User: A nanobody covers a mostly helical surface of the CAT RNA binding domain-containing protein from Holdemanella biformis.

Target sequence: MIYRYIKTINNNAIVASDKNKHEVVIMGKAIGVKCNRILGARIDNELIERVFVSNNNQNYVEAIIEKIPYNMFKVVELVIKQAEQDLNTKFKDAIYLALVDHIYFSYKTH

Starting nanobody: EVQLVESGGGVVQPGGSLRLSCVASRITFGLLIMAWYRQTPGNQRDWLATIFESGNTYYADSVKGRFTVSRDNAKNTVYLQMNSLRPEDTALYYCRDQIREYWGQGTLVTVSS

How should I read what happens when the nanobody changes?

Model: All structures and binding outcomes here are computed, and none is measured. Each candidate is built on and compared with the baseline, the best design so far. Replacements are in the binder, and the residues they contact are the target's. Numbering runs sequentially along each chain, without an antibody scheme.

User: What does S54N do?

Model: Ser54 in CDR2 hydrogen-bonds to target Asp101 and rests against Phe105. The candidate underperforms badly in silico, and no reliable binding mode emerges. Asparagine can also donate hydrogen bonds, so its shape may be the problem.

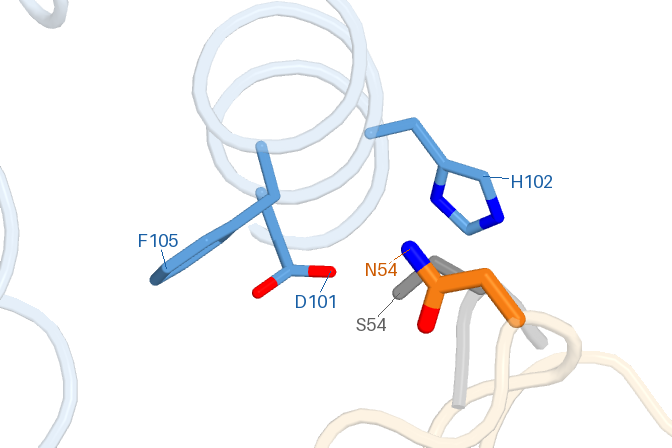
S54N near target Asp101, His102 and Phe105, with the old side chain gray, the new one orange and the target blue. The close-ups each come from a single predicted structure, whose polar contacts are dashed; only those that persist from model to model count as bonds in the text.

User: And I33M, in CDR1?

Model: Ile33 lies against target Ala94 and Ala98. This candidate outperforms the start in silico and becomes the baseline. Methionine keeps Ala94 and trades Ala98 for Tyr60, probably helped by its longer, flexible chain. Binder Phe52 gains target Leu97, and binder Glu101 forms a salt bridge with target Lys92, though the backbone hydrogen bonds to target Lys67 and Lys92 disappear.

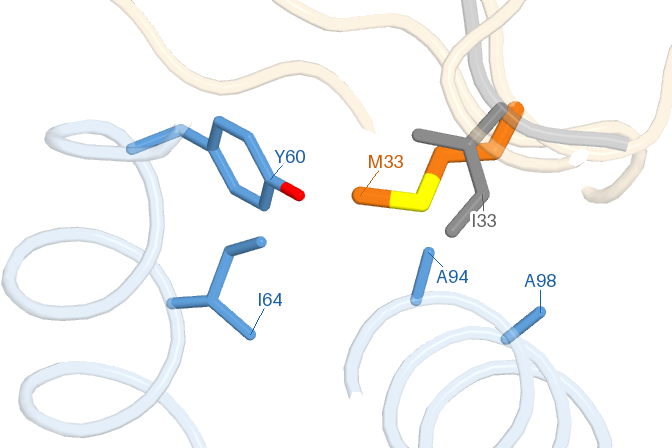
I33M with target Tyr60, Ile64, Ala94 and Ala98.

User: What about T50G+Y58S?

Model: In CDR2, Thr50 grazes target Tyr60, while Tyr58 covers Ala63, Ile64 and Lys67. In silico, the pair underperforms. Gly50 still grazes Tyr60, but Ser58 instead hydrogen-bonds to the backbone of target Asn59, and the binder shifts. Serine probably cannot replace the ring's broad packing.

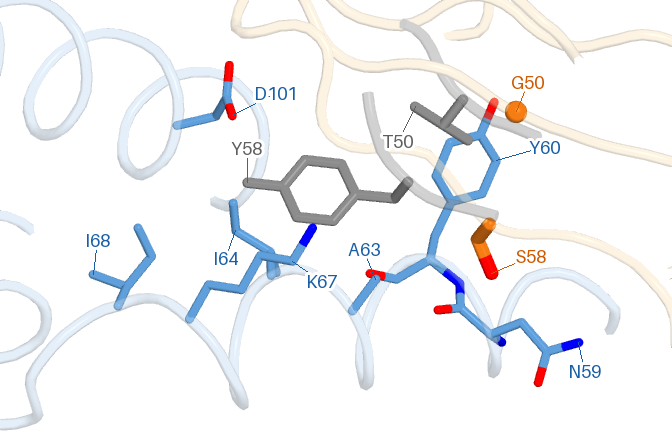
T50G+Y58S with target Asn59, Tyr60, Ala63, Ile64 and Lys67.

User: How does F52T+I99H fare?

Model: Phe52 in CDR2 spans target Ile64, Leu97, Ala98 and Asp101; Ile99 in CDR3 meets Ala94 and Ile95. The candidate underperforms by far in silico, with no dependable placement. Both replacements bring polar groups to largely nonpolar surfaces, so either could be responsible.

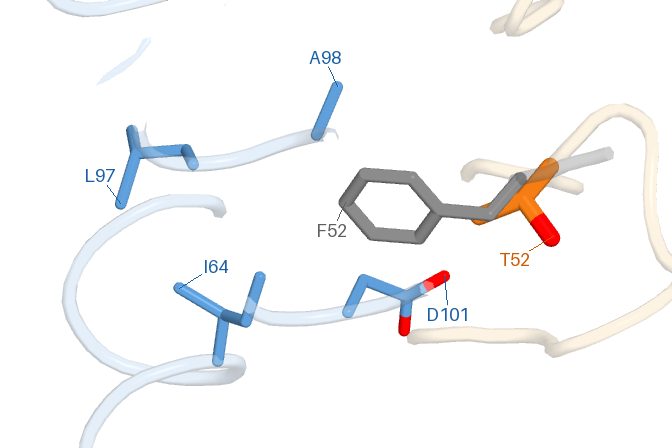
F52T with target Ile64, Leu97, Ala98 and Asp101.

User: And F52Q+N56S+R96S?

Model: Beside Phe52 and its nonpolar patch, Asn56 in CDR2 hydrogen-bonds to target Asp101. Arg96 in CDR3 has no lasting contact. The trio heavily underperforms in silico. Ser56 keeps the bond and Ser96 stays clear. Gln52 hydrogen-bonds to target Tyr60 but leaves Ile64, Leu97 and Ala98, which is the likeliest cost.

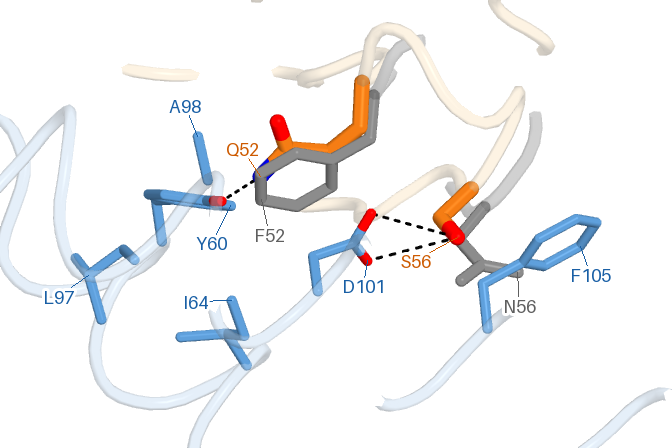
F52Q+N56S with target Tyr60, Ile64, Leu97, Ala98 and Asp101.

User: What happens with M33R+F52L+S54N?

Model: Met33 touches target Tyr60 and Ala94, Phe52 the patch around Leu97, and Ser54 Asp101 and Phe105. This one underperforms severely in silico, leaving the binding mode uncertain. S54N does that alone in the starting design, so little can be concluded about arginine or leucine.

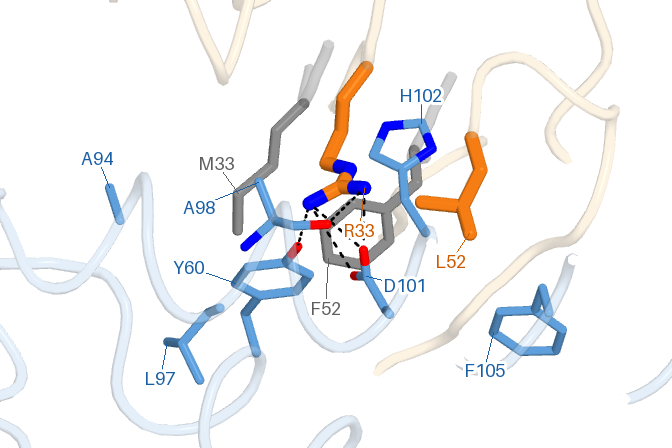
M33R+F52L with target Tyr60, Ala94, Leu97, Ala98 and Asp101.

User: How about S54G+E101M?

Model: Ser54 bonds to target Asp101, and binder Glu101 in CDR3 pairs with target Lys92. In silico, the candidate underperforms by a wide margin. Gly54 makes no stable contact, and Met101 touches Lys92 without a charge to pair with it. Either loss may matter.

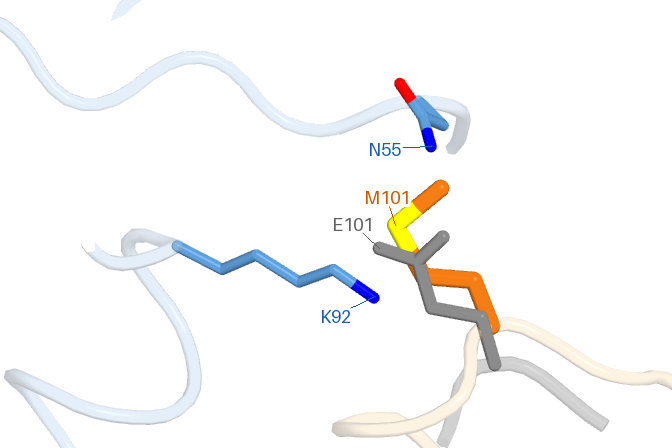
E101M with target Asn55 and Lys92.

User: What does Q98E do?

Model: Gln98 in CDR3 only brushes target Tyr60 and Ala94. The candidate roughly matches the baseline in silico and is not kept. Glutamate settles against Tyr60 but finds no salt bridge, so its charge seems to add little.

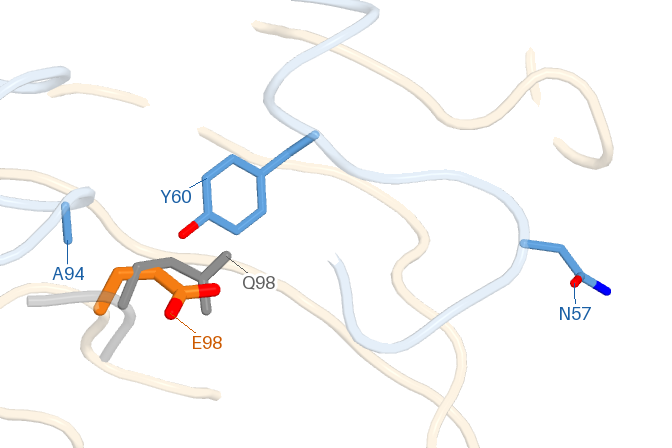
Q98E with target Asn57, Tyr60 and Ala94.

User: And M33I+I99L?

Model: Met33 reaches target Tyr60 and Ala94, and Ile99 sits on Ala94 and Ile95. Together the replacements underperform in silico. Leu99 keeps that packing and bonds through its backbone to target Lys92. Ile33 swaps Tyr60 for Ala98, and the Leu97 contact and Lys92 salt bridge vanish. Undoing I33M plausibly explains the decline.

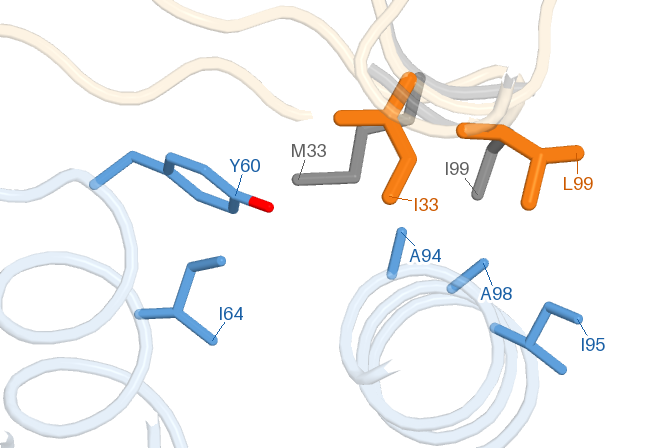
M33I+I99L with target Tyr60, Ile64, Ala94, Ile95 and Ala98.

User: What comes of S54V+R96H+I99M?

Model: Ser54 bonds to target Asp101, Arg96 has no regular partner, and Ile99 meets Ala94 and Ile95. The set greatly underperforms in silico. Val54 loses the bond and touches target His102, His96 grazes target Asn56, and Met99 keeps isoleucine's partners. These contacts do not single out a cause.

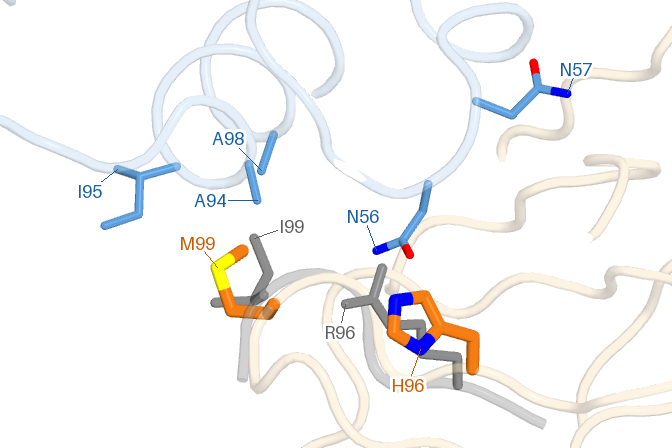
R96H+I99M with target Asn56, Asn57, Ala94, Ile95 and Ala98.

User: And T50I+Q98F+I99F?

Model: Thr50 and Gln98 both skim target Tyr60, while Ile99 contacts Ala94 and Ile95. This candidate underperforms in silico. Ile50 and Phe98 now press on Tyr60, but Phe99 loses Ala94. A ring may fit poorly at 99, though nothing isolates that replacement.

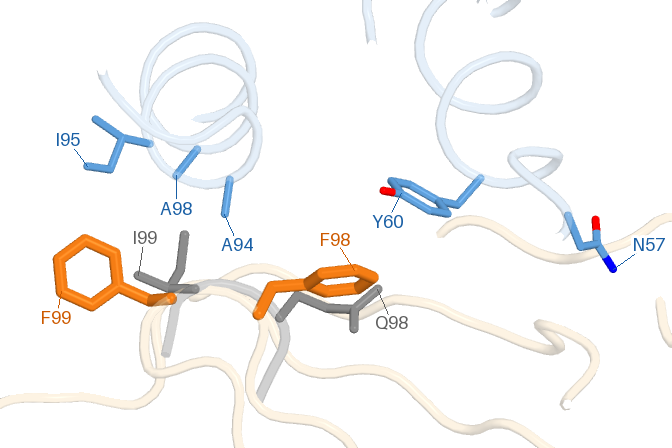
Q98F+I99F with target Asn57, Tyr60, Ala94, Ile95 and Ala98.

User: What about S54I?

Model: Ser54's partners are target Asp101 and Phe105. In silico the result is about level, and the baseline stays. Ile54 gives up the hydrogen bond and leans on target His102, while binder Asn56 packs against Asp101 and Phe105. The Lys92 salt bridge also goes, suggesting that neither it nor the serine's bond is indispensable.

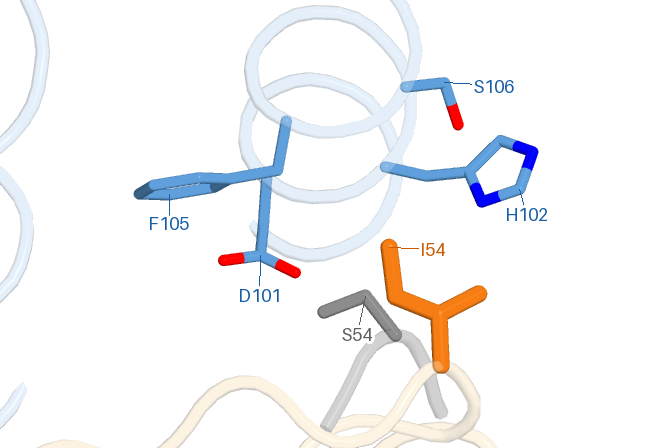
S54I with target Asp101, His102, Phe105 and Ser106.

User: How does N56V do?

Model: Binder Asn56 hydrogen-bonds to target Asp101. The valine version underperforms in silico. It touches target Lys67 instead, and its side chain cannot donate a hydrogen bond, so the carboxylate probably loses a useful partner.

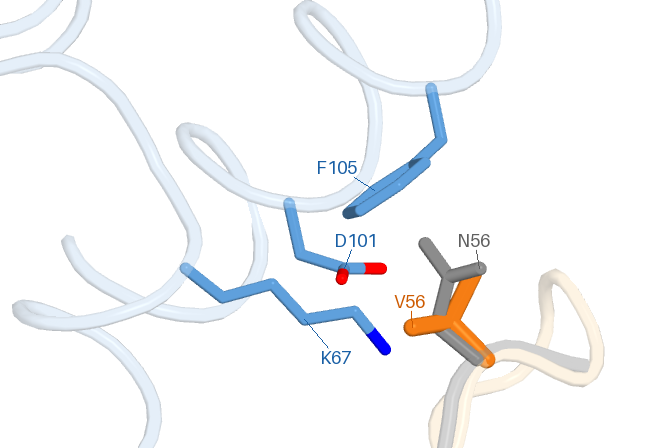
N56V with target Lys67, Asp101 and Phe105.

User: And F52Q+Y58G?

Model: The two rings share target Ile64, with Phe52 extending toward Leu97 and Tyr58 toward Lys67. Without them the design underperforms drastically in silico and has no trustworthy placement. Too little nonpolar surface probably remains to seat CDR2.

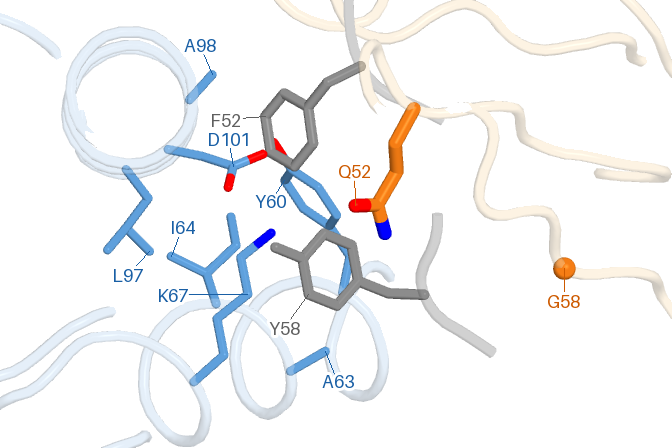
F52Q+Y58G with target Ala63, Ile64, Lys67, Leu97 and Ala98.

User: What does Y58F+Q98F give?

Model: Tyr58 lies across target Ala63, Ile64 and Lys67, and Gln98 lightly touches Tyr60 and Ala94. The pair outperforms the baseline in silico and takes its place. Phe58 adds target Ile68, Phe98 rests on Tyr60, and binder Met33 gains Leu97. Fuller nonpolar packing is the likely reason, but the credit cannot be divided.

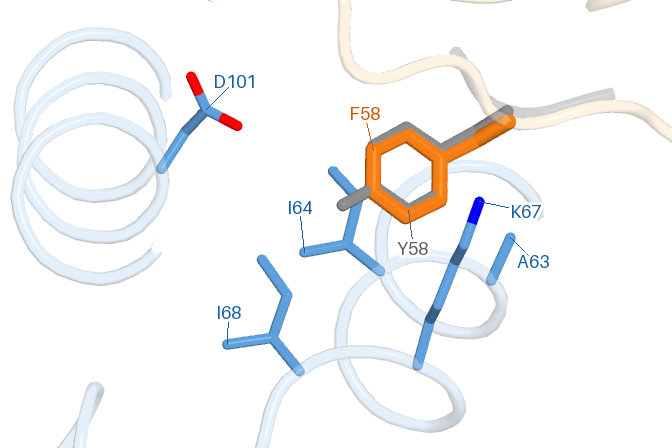
Y58F with target Ala63, Ile64, Lys67, Ile68 and Asp101.

User: How about M33Y+F58W?

Model: Met33 now touches target Tyr60, Ala94 and Leu97, and Phe58 the helix from Ala63 to Ile68. In silico this candidate underperforms sharply, with no credible binding mode. Both side chains grow, and either could crowd the interface.

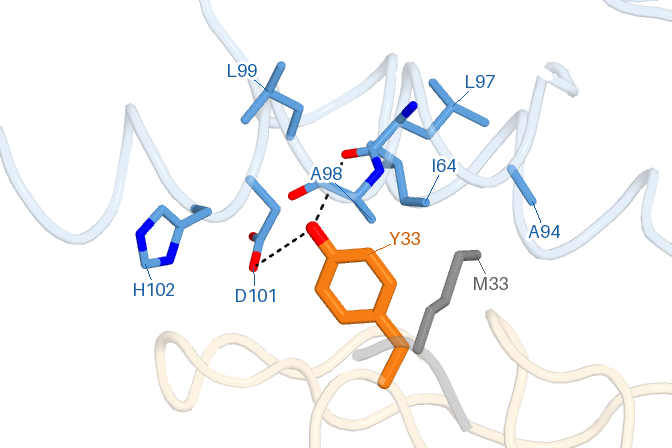
M33Y with target Ile64, Ala94, Leu97, Ala98 and Asp101.

User: And G30P+S54T+I99V?

Model: Gly30 in CDR1 has no persistent contact, Ser54 meets target Asp101 and Phe105, and Ile99 meets Ala94 and Ile95. The combination outperforms in silico and is the new baseline. Thr54 keeps the hydrogen bond and adds packing against Asp101 and His102. Val99 keeps its partners and makes a backbone hydrogen bond to target Lys92. Pro30 stays off the target but may stiffen its loop. Any of them could contribute.

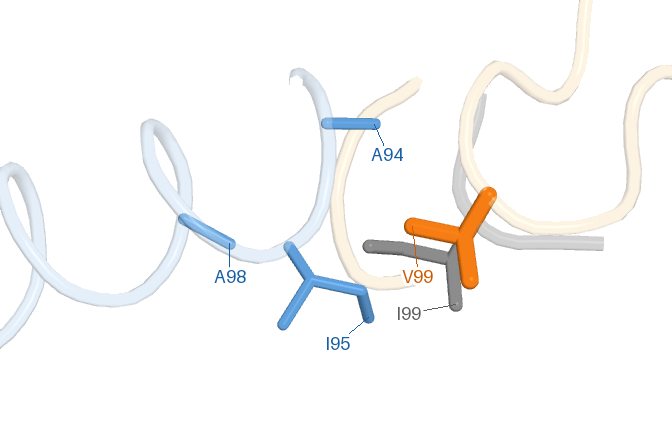
I99V with target Ala94, Ile95 and Ala98.

User: What happens with M33I+T54L+F98Q?

Model: Met33 and Phe98 both contact target Tyr60, and Thr54 bonds to Asp101. The candidate underperforms by a large margin in silico. Gln98 still touches Tyr60, but Ile33 leaves it, and Leu54 keeps only His102 and Phe105. Binder Phe58 also loses target Ile68. Several losses probably add up.

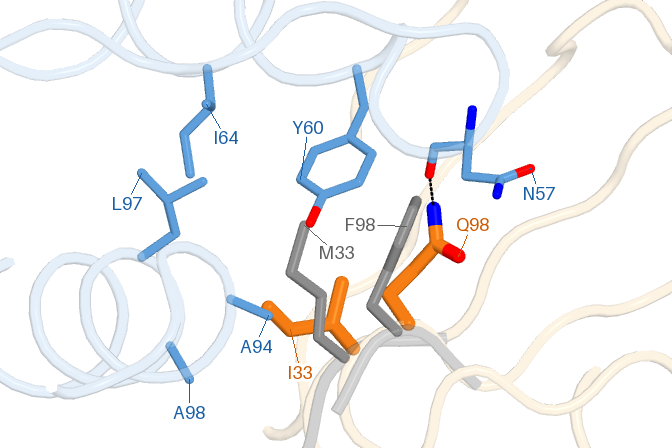
M33I+F98Q with target Tyr60, Ile64, Ala94, Leu97 and Ala98.

User: Which design is best overall, and what does this target want?

Model: The best carries G30P+I33M+S54T+Y58F+Q98F+I99V. It far outperforms the start in silico, with a confidently predicted interface.

Final nanobody: EVQLVESGGGVVQPGGSLRLSCVASRITFPLLMMAWYRQTPGNQRDWLATIFETGNTFYADSVKGRFTVSRDNAKNTVYLQMNSLRPEDTALYYCRDFVREYWGQGTLVTVSS

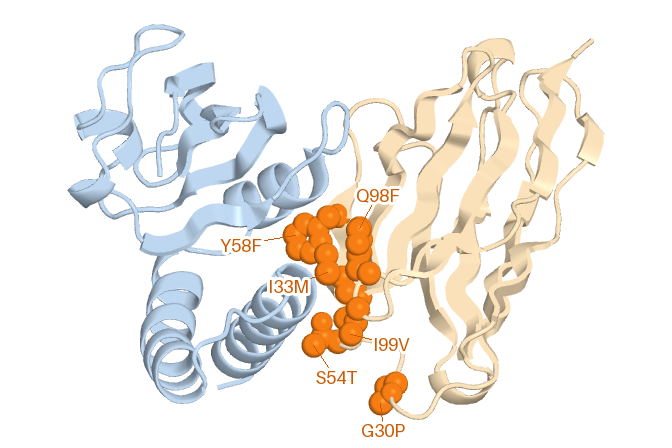
The final complex, with the target pale blue, the binder pale orange and side chains that differ from the start as orange spheres.

The predictions favor a nonpolar center. Binder Phe52 covers target Ile64, Leu97 and Ala98, and Phe58 covers Ala63, Ile64, Lys67 and Ile68. Flexible Met33, the only gain isolated by a single replacement, bridges target Tyr60, Ala94 and Leu97. Binder Phe98 and the never-varied framework Trp47 also meet Tyr60, while a compact aliphatic residue at 99 suits target Ala94 and Ile95.

Around target Asp101, they favor hydrogen-bond donors, Thr54 and Asn56, although isoleucine is tolerated at 54. Binder Glu53 adds a hydrogen bond to target His102.

They disfavor asparagine at 54 and valine at 56. Less certainly, because these come in combinations, they also disfavor losing the ring at 52 or 58, placing bulkier residues at 33 or 58, and placing rings at 99.